User: Which surface of the DUF6471 domain-containing protein from Bacillota does this nanobody cover? Both chains are numbered sequentially, with no antibody scheme.

Target: MNIKNEIKSYLAATGITMTELVERLNKDLPEDKKTSVQNLSNKLSRGSLRYDEAHQIAVAIGKRIEWVDNKKDDGQ

Starting nanobody: QVQLQESGGGLVQAGGSLRLSCAASGRIIFLATMGWYRQAPGKERELVATINYDRSTNYADSVRGRFTIARDNAKNTVYLQMNSLNPEDTAVYYCNAKVPLFGSDSSVDYWGQGTQVTVSS

Advisor: It covers several helices and their adjoining loops. CDR3 reaches the target's Leu25, Lys33, Arg50 and their neighbors, while CDR1 and CDR2 lie around target His55, Gln56 and Val59. Every structure and binding outcome here is computed, and none is measured.

User: Each design alters the parent, the best nanobody so far. In CDR3, Val99 and Ser106 make no lasting target contact. Does p.Val99Ile with p.Ser106Gly give the target a stronger partner?

Advisor: Yes, a stronger one is predicted, and it becomes the parent. Neither new residue holds the target, but binder Val108 gains target Pro30, while binder Leu101 loses target Leu29. A bulkier isoleucine or flexible glycine may help the loop settle, though their effects can't be separated.

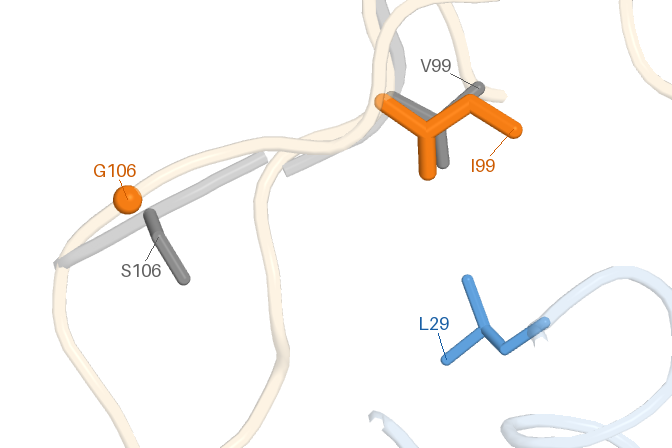
Replacements p.Val99Ile and p.Ser106Gly with target Leu29, showing old side chains in gray, new ones in orange and target residues in blue. The close-ups each come from a single predicted structure, whose polar contacts are dashed; the text goes by what most predictions agree on, which may be fewer bonds.

User: Binder Ser107 has no regular contact, and Val108 rests against target Pro30 and Lys33. How does p.Ser107Thr with p.Val108Ile fare?

Advisor: About equally in the predictions, so the parent stays. Thr107 remains unengaged, Ile108 trades target Lys33 for Leu29, and binder Arg27 meets target Val59. The exchanged contacts may simply balance.

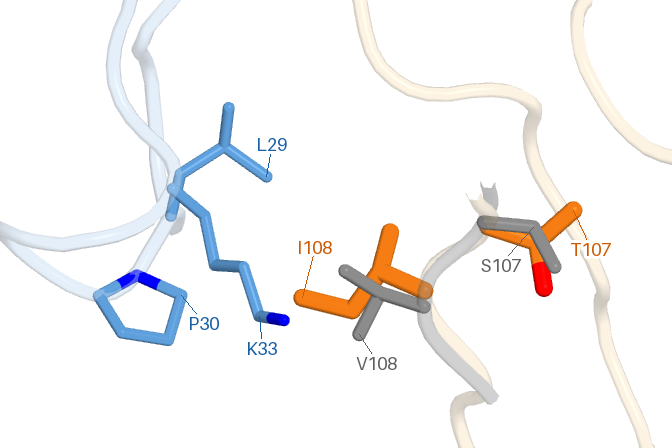
Replacements p.Ser107Thr and p.Val108Ile with target Leu29, Pro30 and Lys33.

User: In CDR3, Leu101 touches target Lys33, and its backbone hydrogen-bonds to Arg50. Phe102 nestles among target Leu25, Thr35, Leu40, Leu49, Glu53 and Ile57. What are p.Leu101Arg and p.Phe102Leu likely to do to binding?

Advisor: Likely diminish it greatly, and no reliable binding arrangement emerges. Leucine may underfill that largely hydrophobic pocket, and arginine brings positive charge near target Lys33. Either could be responsible.

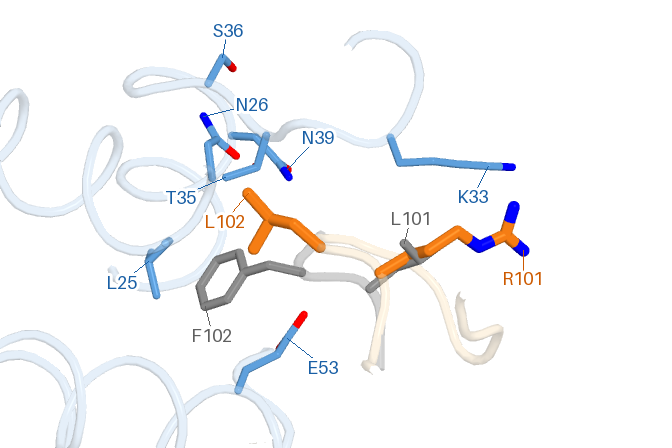
Replacements p.Leu101Arg and p.Phe102Leu, overlaid on the parent's pose, with target Leu25, Lys33, Thr35 and Glu53.

User: Tyr53 in CDR2 leans on target His55, and Asp105 in CDR3 forms a salt bridge with target Arg50. Should p.Tyr53Arg with p.Asp105Ser be avoided?

Advisor: Not necessarily; the pair is predicted to be neutral, and the parent stays. Arg53 both contacts and hydrogen-bonds to target His55, while Ser105 only grazes Arg50. Binder Phe30 loses its backbone bond to His55 amid other small shifts. The salt bridge may be dispensable, or arginine may compensate.

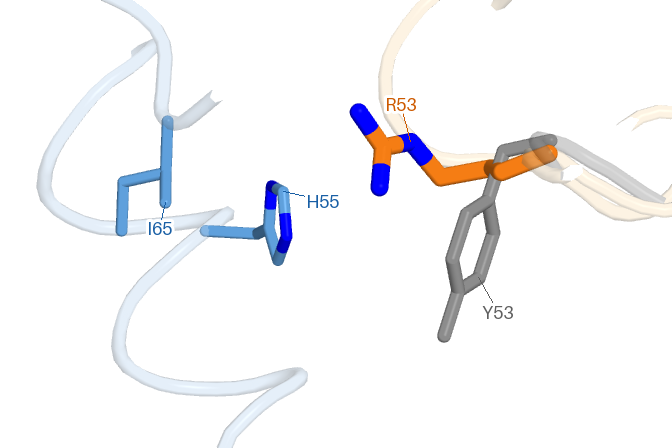
Replacement p.Tyr53Arg with target His55 and Ile65, the parent overlaid on the new pose.

User: Ile28 in CDR1 has no stable contact, and the backbone of Ser104 in CDR3 bonds to target Arg50. Is p.Ile28Asn with p.Ser104Asp a weaker or stronger partner?

Advisor: Much weaker, the predictions suggest, with no dependable pose. Aspartate near arginine sounds attractive, but the existing bond uses the backbone, whose geometry aspartate might disturb. Losing hydrophobic character at binder position 28 could also matter.

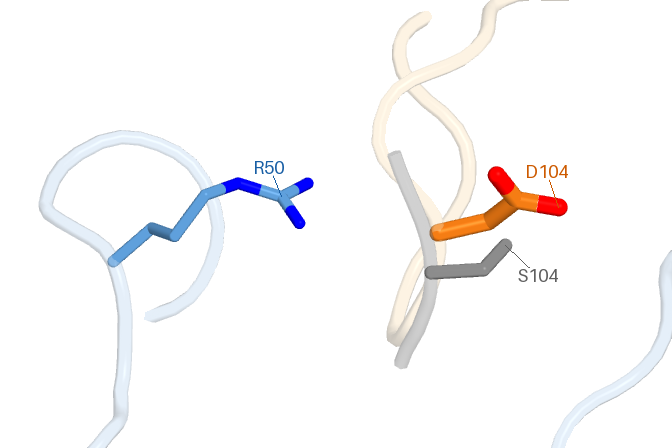
Replacement p.Ser104Asp with target Arg50.

User: Binder Phe102 occupies the pocket, and Val108 touches target Pro30 and Lys33. Does p.Phe102Trp with p.Val108Ala make a stronger partner?

Advisor: No, a weaker one is predicted, and its placement is uncertain. Tryptophan may crowd the pocket, while alanine offers less surface to pack.

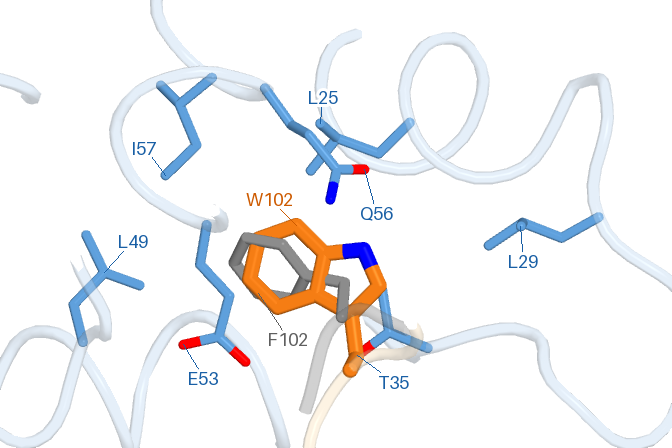
Replacement p.Phe102Trp with target Leu25, Leu49, Glu53 and Ile57.

User: Binder Tyr53 lies against target His55, while Ser107 is unengaged. How does p.Tyr53Ser with p.Ser107Asp fare?

Advisor: It is predicted to fare worse, with no trustworthy arrangement. Serine may be too short to reach His55, though the added charge in CDR3 could also contribute.

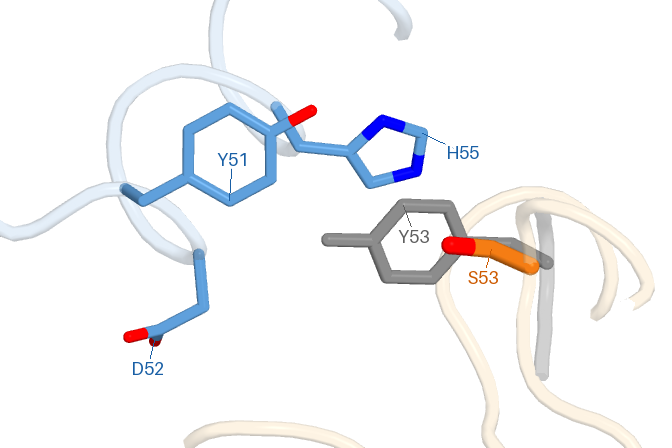
Replacement p.Tyr53Ser, overlaid on the parent's pose, with target Tyr51, Asp52 and His55.

User: What are p.Tyr53Ser and p.Phe102Tyr, at the His55 contact and in the pocket, likely to do to binding?

Advisor: Likely diminish it sharply, leaving the pose unresolved. Tyrosine's hydroxyl may be costly to bury among the target's leucines. The drop exceeds the previous design's, which casts suspicion on Tyr102 without isolating it.

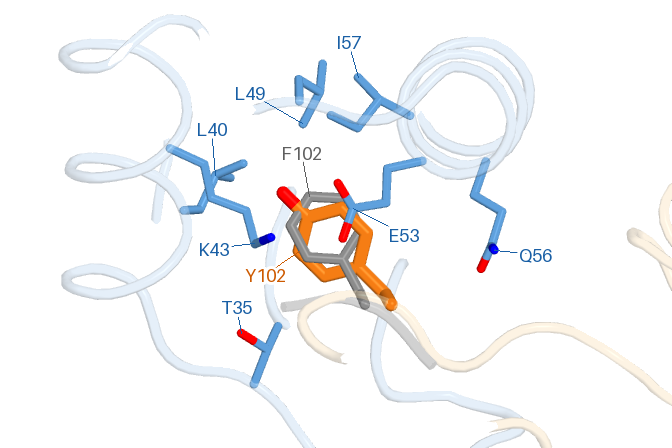
Replacement p.Phe102Tyr with target Leu40, Lys43, Leu49 and Ile57.

User: Binder Ser104 bonds through its backbone to target Arg50, and Val108 meets target Pro30 and Lys33. Should p.Ser104Thr with p.Val108Ile be avoided?

Advisor: Not necessarily; predicted binding is about level, so the parent stays. Thr104 keeps the backbone bond, and Ile108 touches only Pro30. Both replacements preserve the original chemistry, which probably explains the tolerance.

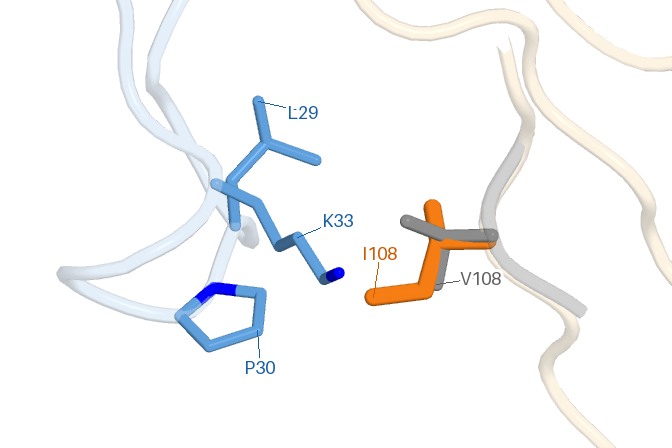
Replacement p.Val108Ile with target Leu29, Pro30 and Lys33.

User: Binder Tyr53 contacts target His55, and the backbone of Gly103 in CDR3 bonds to target Glu53. Is p.Tyr53His with p.Gly103Ser weaker or stronger?

Advisor: Weaker, by prediction, and without a convincing pose. Histidine has less reach than tyrosine, and the turn beside the pocket may need glycine's conformational freedom.

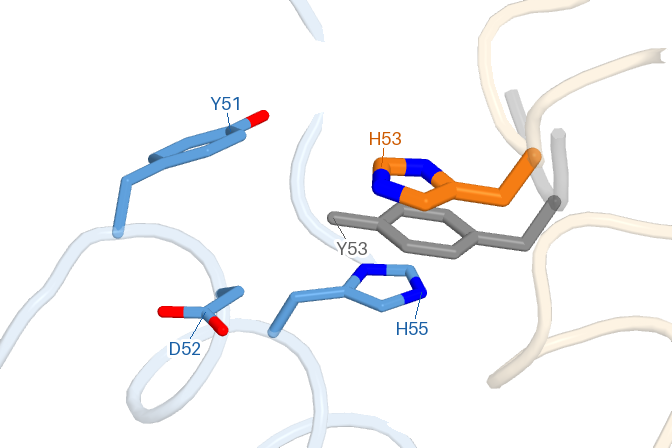
Replacement p.Tyr53His with target Tyr51, Asp52 and His55.

User: Leu31 in CDR1 starts out against target Gln56 and Val59, and Phe102 sits in the pocket. Does p.Leu31Phe with p.Phe102Tyr give a stronger partner?

Advisor: No, a far weaker one is expected, and it can't be placed reliably. The pocket hydroxyl is again a suspect, although a bulky ring at binder position 31 might also fit poorly.

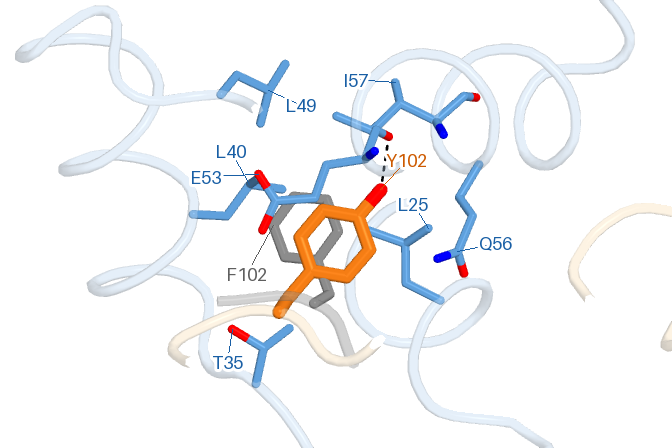
Replacement p.Phe102Tyr with target Leu25, Leu40, Leu49 and Ile57.

User: Phe30 in CDR1 touches target Val59 and bonds through its backbone to His55. How does p.Phe30Tyr fare with p.Phe102Asn in the pocket?

Advisor: Worse in the predictions, with no clear binding geometry. Small, polar asparagine seems ill suited to hydrophobic walls, and the effect of binder Tyr30 can't be separated.

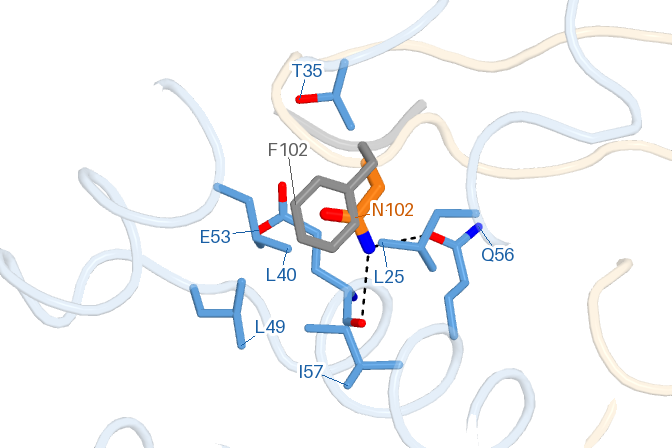
Replacement p.Phe102Asn with target Leu25, Leu40, Leu49 and Ile57.

User: Returning to the His55 contact and the pocket, what are p.Tyr53Glu and p.Phe102Tyr likely to do?

Advisor: Likely diminish binding greatly, with the pose again in doubt. Glutamate may be repelled by target Asp52. Still, Tyr102 accompanies a large predicted loss with three different companion replacements, making it the likelier cause.

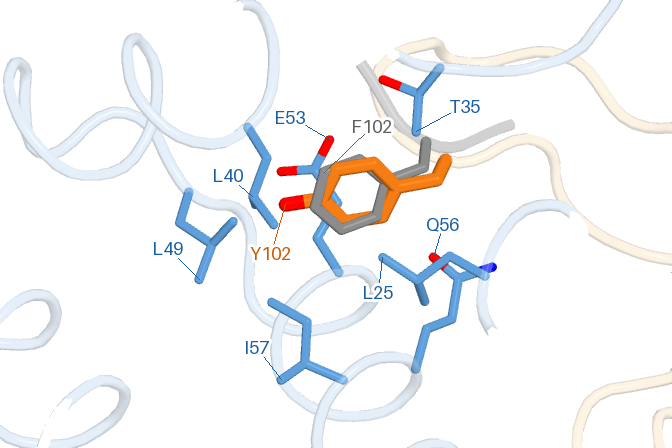
Replacement p.Phe102Tyr with target Leu25, Thr35, Glu53 and Ile57.

User: Neither Ile28 in CDR1 nor Asn52 in CDR2 keeps a target contact. Should p.Ile28Phe with p.Asn52Thr be avoided?

Advisor: No, it boosts predicted binding greatly and becomes the parent. Phe28 settles against target Gln56 and Val59, while Thr52 stays unengaged. Binder Arg27 gains hydrogen bonds to the backbone of target Arg24 and Leu25. Binder Phe30 swaps its His55 bond for packing, and Leu31 leaves Val59. The ring plausibly bridges a gap and reseats CDR1, though threonine may help indirectly.

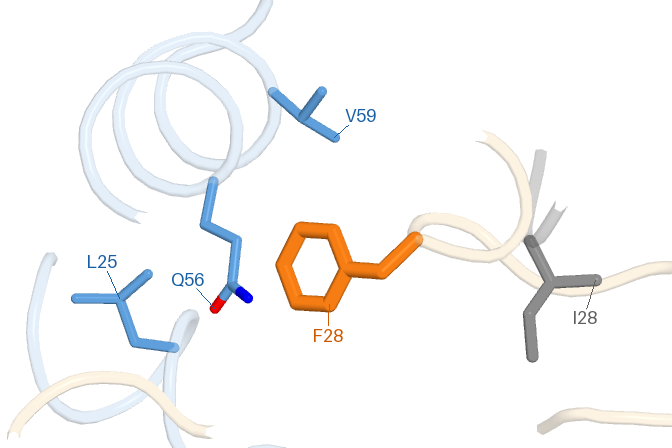
Replacement p.Ile28Phe with target Leu25, Gln56 and Val59, the previous parent overlaid on the new pose.

User: Binder Phe28 now rests on target Gln56 and Val59, and Asp105 pairs with target Arg50. Is p.Phe28Val with p.Asp105Gly weaker or stronger?

Advisor: Much weaker, according to the predictions. Val28 holds no contact, Gly105 only brushes Arg50, and binder Arg27 loses its bond to target Leu25. Since an earlier design tolerates losing the salt bridge, the missing ring seems likelier to matter, although glycine could also loosen CDR3.

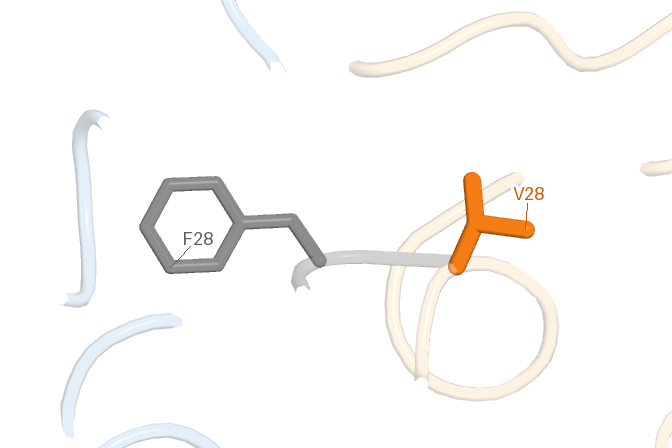
Replacement p.Phe28Val, with the parent overlaid on the new pose and no target residue close enough to draw.

User: Binder Ser104 retains its backbone bond to target Arg50, and Val108 touches target Lys33. Does p.Ser104Glu with p.Val108Trp give a stronger partner?

Advisor: No, a far weaker one is predicted. Glu104 keeps the bond, and Trp108 touches both target Pro30 and Lys33, so the contacts don't explain the loss. Both designs with an acid at binder position 104 fare badly, but neither isolates it.

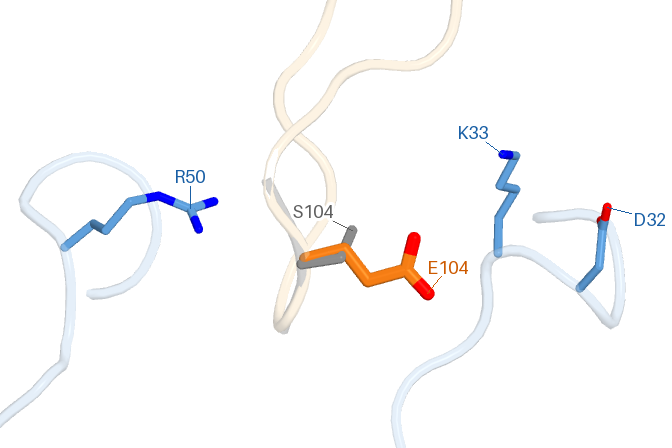
Replacement p.Ser104Glu with target Asp32, Lys33 and Arg50.

User: Which design comes out best overall?

Advisor: The one carrying p.Ile28Phe, p.Asn52Thr, p.Val99Ile and p.Ser106Gly. It is predicted to bind far better than the starting nanobody, with moderate confidence in its interface.

Final nanobody: QVQLQESGGGLVQAGGSLRLSCAASGRFIFLATMGWYRQAPGKERELVATITYDRSTNYADSVRGRFTIARDNAKNTVYLQMNSLNPEDTAVYYCNAKIPLFGSDGSVDYWGQGTQVTVSS

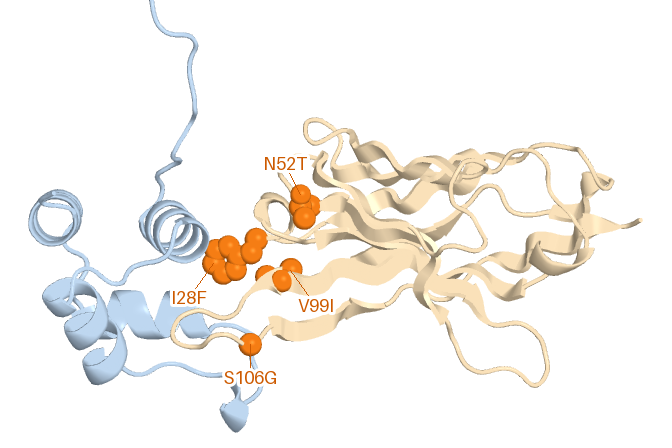
The whole final complex, with the target in pale blue, the binder in pale orange and side chains differing from the start as orange spheres.

User: What does this target want from a binder?

Advisor: The predictions favor two hydrophobic anchors. Binder Phe102 fills the pocket lined by target Leu25, Leu40, Leu49 and Ile57. Binder Phe28, alongside Phe30 and Leu31, covers the helix bearing target His55, Gln56 and Val59.

Around these, binder Arg27 bonds to the target's backbone, and the CDR3 backbone from Pro100 to Ser104 bonds to target Asn39, Arg50, Glu53 and Gln56. The favored binder keeps Leu101 and Gly103, with serine or threonine at 104, valine or isoleucine at 108, and a long side chain such as tyrosine or arginine at 53. Its Asp105 salt bridge looks negotiable.

Because replacements come in pairs, individual blame is inferred, but the predictions discourage acids at binder position 104, shorter side chains at 28 and 53, and anything other than phenylalanine at 102.